Side-chain swaps in a minibinder against a molybdenum cofactor carrier

An arginine in a target loop was the most distinctive residue of this site, met by the starting binder through backbone hydrogen bonds, a salt bridge and nonpolar contact. The target was the molybdenum cofactor carrier from Planctomycetia, and the binder had 89 residues. All structures and binding effects here were computed, and none was measured.

Target sequence: MRLVRVISGGQTGADRAALVAAKAAGLATGGWMPKGFLAHDGERPEFASLYGLREHESPRYPPRTALNVKESDATLRFATDWASPGEALTLKMIERYGRPHLDVTPGRGETVATVVEWLRHHDPHVLNVAGNSERTSPGIEAFVTAFLADVFAQLVRPI

Starting binder: QEPLSEEEVEFFLDFLDLDNVGKMNFDDDFFQELGYKSADDFVSLVQPEYAGRLKKRYSKIANNPKNPAKVRKNAQKVADKLAKKAAEQ

In silico complex, binder last:
Amino acid sequence: MRLVRVISGGQTGADRAALVAAKAAGLATGGWMPKGFLAHDGERPEFASLYGLREHESPRYPPRTALNVKESDATLRFATDWASPGEALTLKMIERYGRPHLDVTPGRGETVATVVEWLRHHDPHVLNVAGNSERTSPGIEAFVTAFLADVFAQLVRPI
Amino acid sequence: QEPLSEEEVEFFLDFLDLDNVGKMNFDDDFFQELGYKSADDFVSLVQPEYAGRLKKRYSKIANNPKNPAKVRKNAQKVADKLAKKAAEQ
Repeated sequence: MRLVRVISGGQTGADRAALVAAKAAGLATGGWMPKGFLAHDGERPEFASLYGLREHESPRYPPRTALNVKESDATLRFATDWASPGEALTLKMIERYGRPHLDVTPGRGETVATVVEWLRHHDPHVLNVAGNSERTSPGIEAFVTAFLADVFAQLVRPI
Repeated sequence: QEPLSEEEVEFFLDFLDLDNVGKMNFDDDFFQELGYKSADDFVSLVQPEYAGRLKKRYSKIANNPKNPAKVRKNAQKVADKLAKKAAEQ
């Protein structure tokens, strides 16, 4: 397994869950946030030291979303609303930079085993995690935290 | 607050070309989800030299009868504001 770093945009929901789960699994973290370390629940300057997040020069979300896709080898996404503006933007960036991606809808057919197989197949060094904010999909942060904890636990174990 | 860079404008031009753009409602919640304070805030950050190109994309959405009426109405509001922005030099 070559996975050493999990990055996200630091937003509530899927982004935040990925940082929490990766750090708990002993993986490095990182990613880009808007200028001011902006998220829906306020400014998070502590994420620089806690998760290794960096602030973009722009206070808006699109530039940092683009960098997180560009600076990763693959993007894993979690959403219940795939038509939201954030998911549309992320998909466009995935297509622009030609990165593999996997979409997981909580409660659908994608399982922990499916995601583990996908990660083993693509063998990313840096994984970007994106998806709905907690505002868009209440409860998604808790779901993704638990889901990714299981994924990462299986990745550190031999098949 | 700094105006949109050329790169940010290009992101929006690409974004508005998406096949599922008709599922997006261009109200204040939409712009807030992208990190702006409101639709008015977004327009205020657009330099006049880019406003015409963005206006054309919102007008295309507003004039597409396959898009829901609410999406068309809100896209037209953004297009109208951008038209005024383009006239400010």

That arginine, Arg60, lay just ahead of a target helix carrying Tyr61, Pro62, Pro63 and Ala66. A second helical stretch, from Pro85 to Tyr97, formed most of the remaining site. Each candidate was made from the best design so far, called the working design, and compared with it.

1. F15R replaced Phe15 in the binder's first helix, which had rested against target Pro85, Ala88 and Leu89. The variant was predicted to bind more strongly than the start and became the working design. Arg15 found no lasting partner, but the binder shifted: its Glu6 paired with target Arg96, and its Glu7 took over target Ala66 and Met93 from Phe11. The gain may have come from this repositioning.

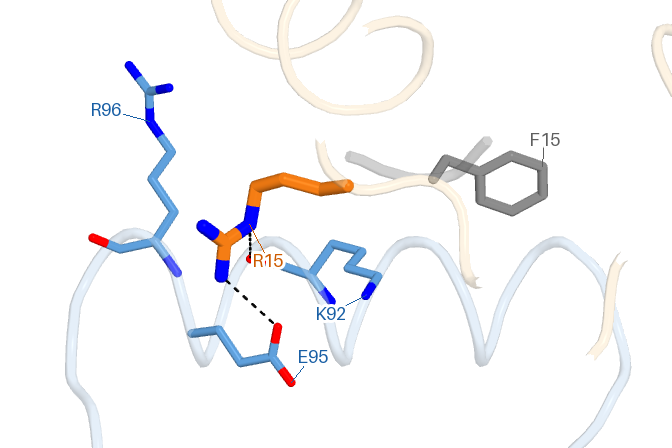
F15R near target Lys92, Glu95 and Arg96, with the old binder laid onto the new pose (old side chain gray, new one orange, target residues blue). Here and below, any dashes link polar atoms that lie close in one sampled model; the text counts only contacts that most of the models share.

2. L4Y, E7D and R15L came together. Binder Leu4 had grazed target Arg60, and Arg15 had lacked a steady partner, while Glu7 had lain against target Ala66, Met93 and Arg96 and hydrogen-bonded to Tyr97. The computed effect was unfavorable for binding, and the swaps were dropped. The candidate could not be placed reliably. The shorter aspartate may have fallen short of Tyr97, but no single swap could be blamed.

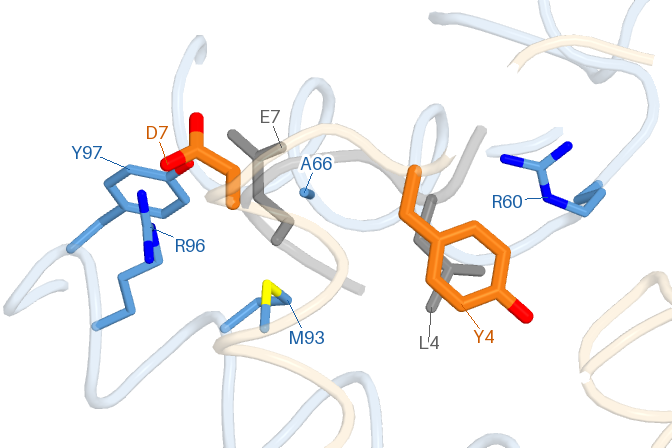
E7D and L4Y laid onto the earlier pose, with target Arg60, Ala66, Met93, Arg96 and Tyr97.

3. R15K exchanged the binder's unpartnered Arg15 for another long, positive side chain. The predicted affinity roughly equalled that of the working design, so arginine stayed. Lys15 only brushed target Lys92, suggesting that little depended on arginine's guanidinium group.

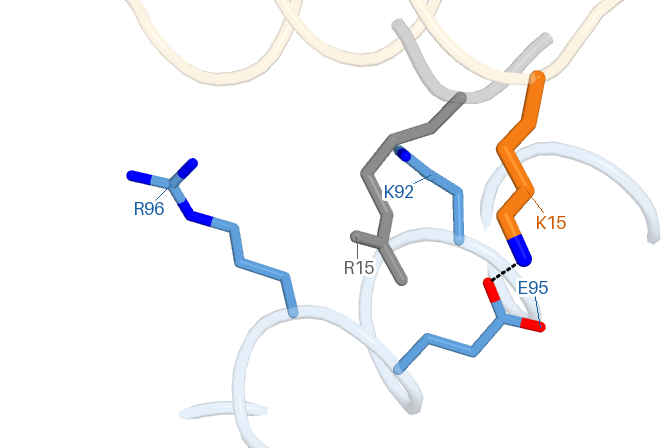
R15K beside target Lys92, Glu95 and Arg96.

4. F11P put proline in the binder's first helix, where Phe11 now leaned on target Ala88, Leu89 and Lys92. This variant was expected to bind far more weakly and was set aside. No dependable pose emerged. Proline lacks the backbone amide hydrogen that a helix uses, so it probably distorted the helix as well as removing a broad nonpolar contact.

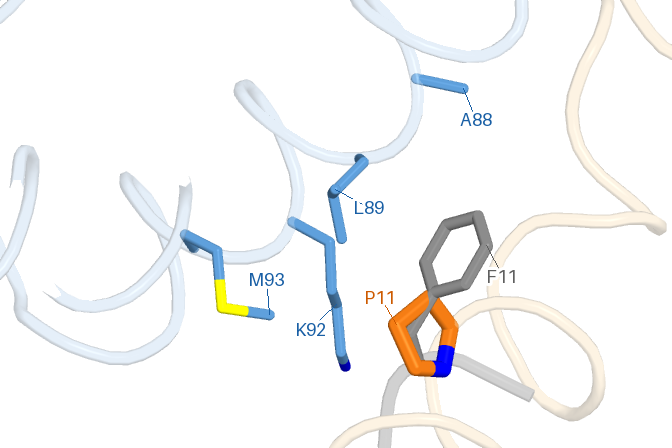
F11P with target Ala88, Leu89, Lys92 and Met93.

5. L34Q altered Leu34 in the binder's second helix, which had touched target Pro85 and Leu89 and shared a backbone hydrogen bond with Tyr61. The modelled effect on binding was strongly unfavorable, and leucine was retained. The binder's placement became uncertain. A polar amide was likely a poor match for two nonpolar side chains that could offer it no hydrogen bonds.

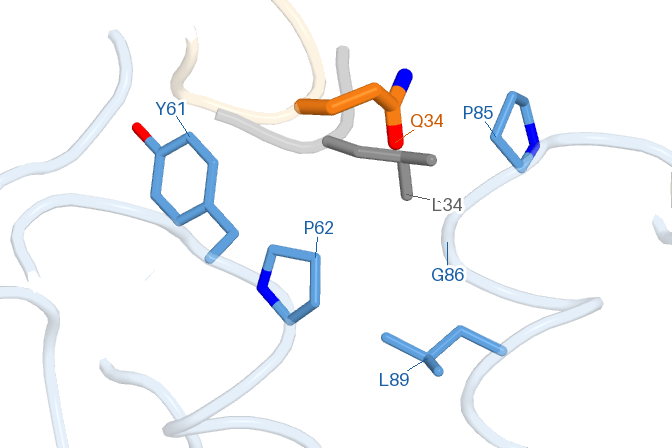
L34Q among target Tyr61, Pro62, Pro85, Gly86 and Leu89.

6. E2I changed Glu2 in the binder's opening loop, whose side chain had sat near target Glu57 while its backbone hydrogen-bonded to Arg60. The predicted affinity far exceeded that of the working design, and the swap was carried forward. Ile2 kept the backbone bond and settled against Glu57. Trading repulsion between two negative charges for close contact plausibly explained the gain.

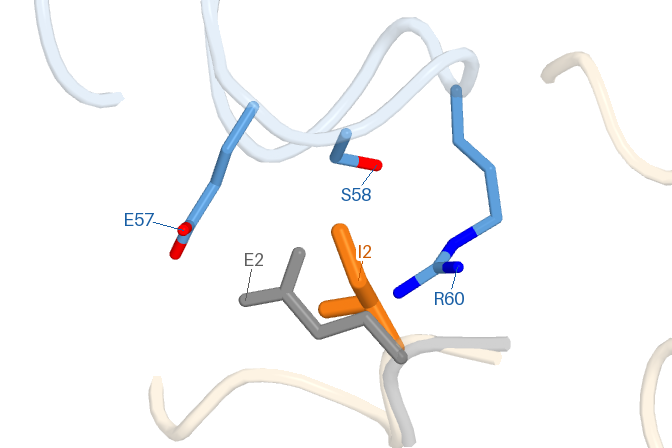
E2I next to target Glu57, Ser58 and Arg60.

7. F11L substituted a smaller, aliphatic side chain for binder Phe11, which had contacted target Ala88, Leu89 and Lys92. Much weaker binding was predicted, and phenylalanine stayed. The pose moved, bringing Leu11 to target Pro63 and Met93. The binder gained contacts along target Ser58 to Arg60, but its Glu7 left Ala66, its Glu8 left Pro62, and its Glu10 lost a salt bridge to Arg96. Vacating the Ala88 and Leu89 patch may have added to the cost.

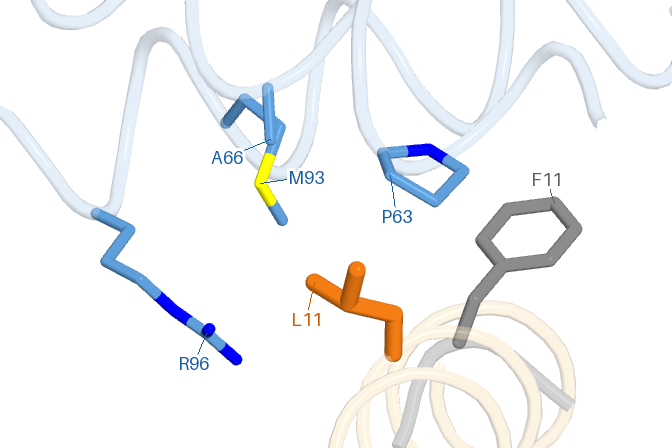
F11L with target Pro63, Ala66, Met93 and Arg96, the old binder laid onto the new pose.

8. G35I added a branched side chain at binder Gly35, a loop residue that had skimmed target Pro59, Arg60 and Tyr61. The computed effect was highly unfavorable for binding, so glycine remained. No trustworthy complex was obtained. The loop may have needed backbone angles that glycine adopts easily, or lacked room for isoleucine.

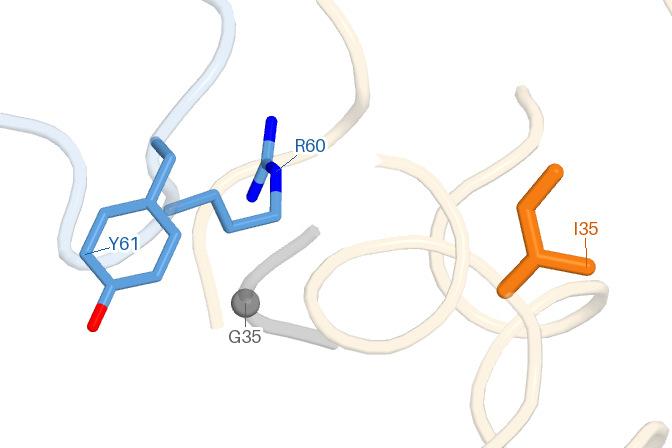
G35I laid onto the earlier pose, beside target Arg60 and Tyr61.

9. F11I and R15F were paired in the binder's first helix. Phe11 had covered target Ala88, Leu89 and Lys92, and Arg15 had just reached Lys92. The modelled affinity surpassed that of the working design, and both swaps were kept. Ile11 met target Pro62, Ala66 and Met93, while Phe15 took over Ala88 and Leu89. Binder Ile2 added target Lys35 and Pro59, and binder Leu34 added Pro62. The glutamate contacts lost in candidate 7 went here too, so filling both nonpolar patches perhaps compensated, although neither swap could be credited alone.

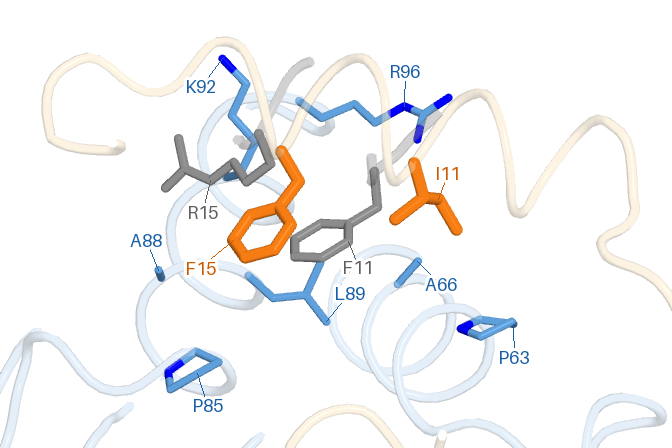
F11I and R15F with target Pro63, Ala66, Ala88 and Leu89, the old binder laid onto the new pose.

10. Y36L replaced Tyr36, a binder loop residue lying against target Arg60. The predicted effect was about neutral for binding, and tyrosine stayed. Leu36 held the same contact, binder Leu4 and Phe12 gained target Arg60 and Pro62 respectively, and binder Met24 moved from target Ala88 to Pro85. An aromatic ring seemed unnecessary for flanking the arginine.

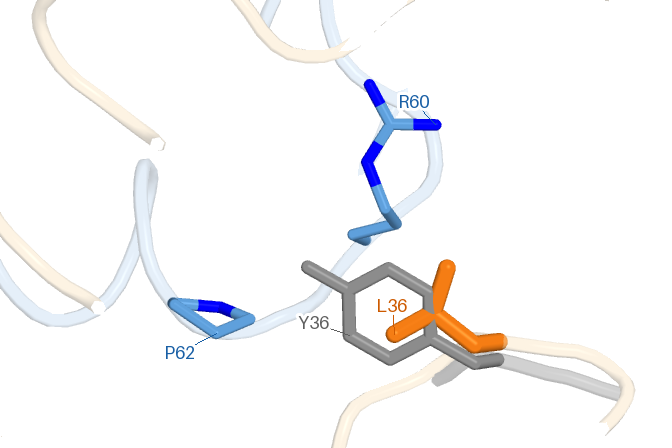
Y36L alongside target Arg60 and Pro62.

11. F15W enlarged the ring of binder Phe15, which had sat on target Ala88 and Leu89. The computed affinity trailed that of the working design, and the swap was discarded. Trp15 kept both partners and also reached target Pro85, so the contacts did not explain the decline. The bulkier indole may have fitted less comfortably.

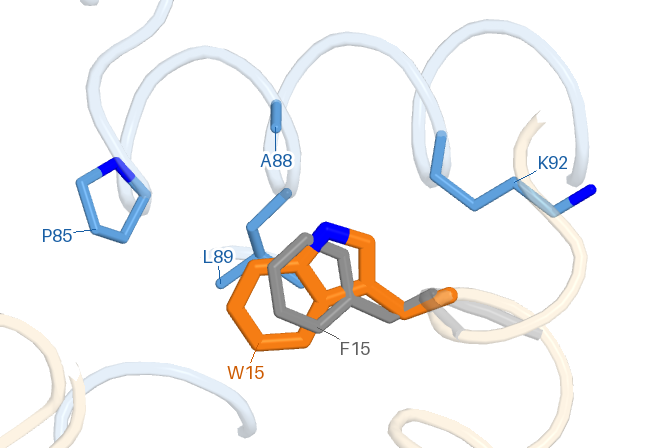
F15W with target Pro85, Ala88, Leu89 and Lys92.

12. I11L moved the branch point of binder Ile11, which had nestled among target Pro62, Ala66 and Met93. The variant was expected to bind more weakly, and isoleucine was retained. Leu11 touched the same residues, leaving a finer difference in shape as a possible cause.

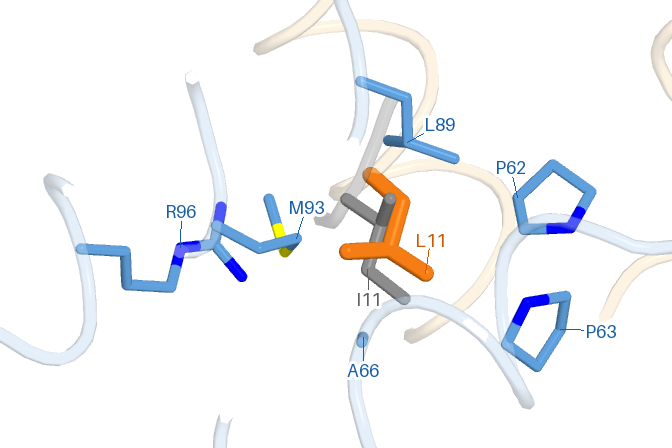
I11L amid target Pro62, Pro63, Ala66 and Met93.

13. L4M gave the binder's opening loop a more flexible side chain where Leu4 had made glancing contact with target Arg60. The modelled effect was favorable for binding, and the swap joined the working design. Met4 touched Arg60 just as lightly, while binder Met24 gained contact with target Pro85. Nothing local accounted for the benefit, which may have been indirect.

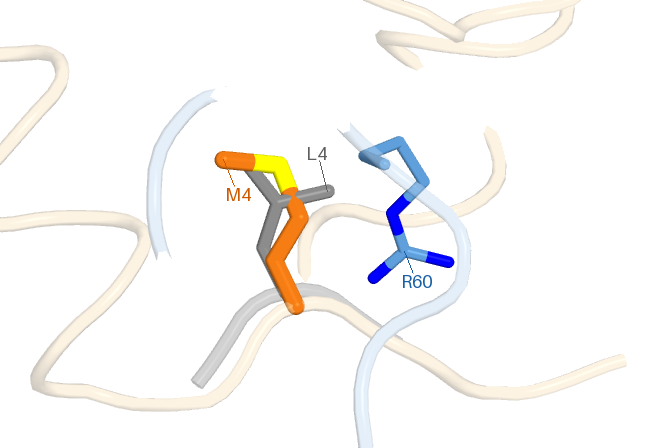
L4M near target Arg60.

14. L18S put a small polar residue in place of Leu18, a binder loop residue resting on target Lys92. The predicted affinity about matched that of the working design, which was left unchanged. Ser18 still met Lys92, although binder Met24 lost target Pro85 and Ala88. Nonpolar bulk apparently mattered little beside this lysine.

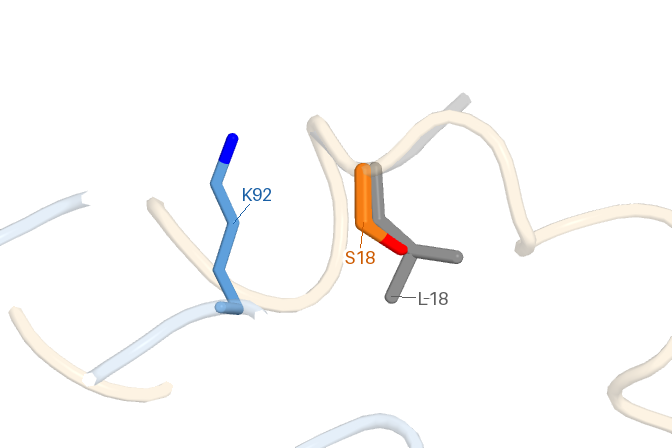
L18S beside target Lys92.

15. F15V, L18S and N20V were combined. Binder Phe15 had contacted target Ala88 and Leu89, binder Leu18 had met Lys92, and Asn20 in the binder's loop had lacked a steady partner. Stronger binding was predicted, and all three swaps were kept. Val15 held Leu89, Ser18 grazed Ala88 and Lys92, and Val20 reached target Ala83. Binder Asp14 gained target Met93, while binder Met24 lost Pro85 and Ala88 and binder Leu34 lost Pro62. Since L18S alone had been neutral, one or both valines probably contributed, but their effects were not separated.

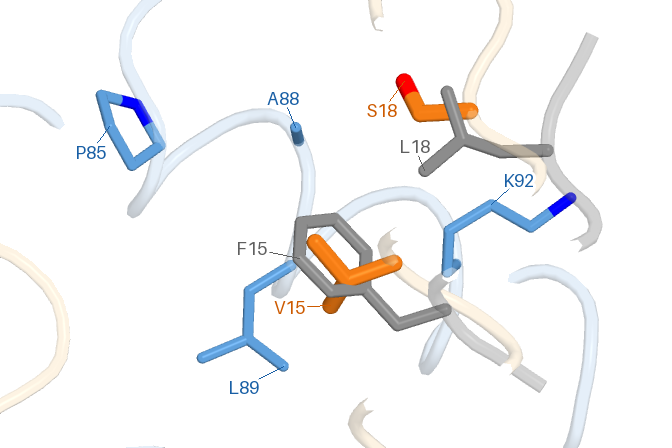
F15V and L18S with target Pro85, Ala88, Leu89 and Lys92.

Candidate 15 ranked best overall, with a confidently modelled interface and predicted binding far stronger than that of the start. It carried E2I, L4M, F11I, F15V, L18S and N20V.

Final binder: QIPMSEEEVEIFLDVLDSDVVGKMNFDDDFFQELGYKSADDFVSLVQPEYAGRLKKRYSKIANNPKNPAKVRKNAQKVADKLAKKAAEQ

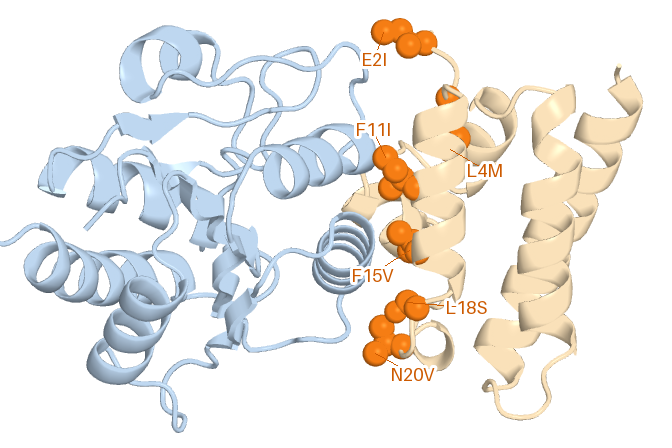
The whole final complex, with the target pale blue, the binder pale orange and side chains that differ from the start as orange spheres.

The predictions favored a binder that surrounded target Arg60, using backbone hydrogen bonds from Ile2 and Pro3, a salt bridge from Glu8, and contact from Leu45 and a tyrosine or leucine at position 36. Near target Glu57, binder position 2 did much better nonpolar than acidic, whereas binder Glu7 and Asp14 supplied negative charge opposite target Arg96. Methionine was preferred to leucine at binder position 4 for no clear structural reason.

On the target's helices, the predictions favored well-fitted nonpolar side chains: binder Ile11 against Pro62, Ala66 and Met93, and binder Leu34 against Pro85 and Leu89. Binder position 15 appeared to depend on position 11, with a positive residue serving alongside Phe11, and phenylalanine or valine covering target Leu89 alongside Ile11. The best combination also set binder Val20 on target Ala83, while position 18 tolerated leucine or serine. The binder changes to avoid were proline or leucine at 11, tryptophan at 15, a polar amide at 34 and a bulky branched residue in place of Gly35.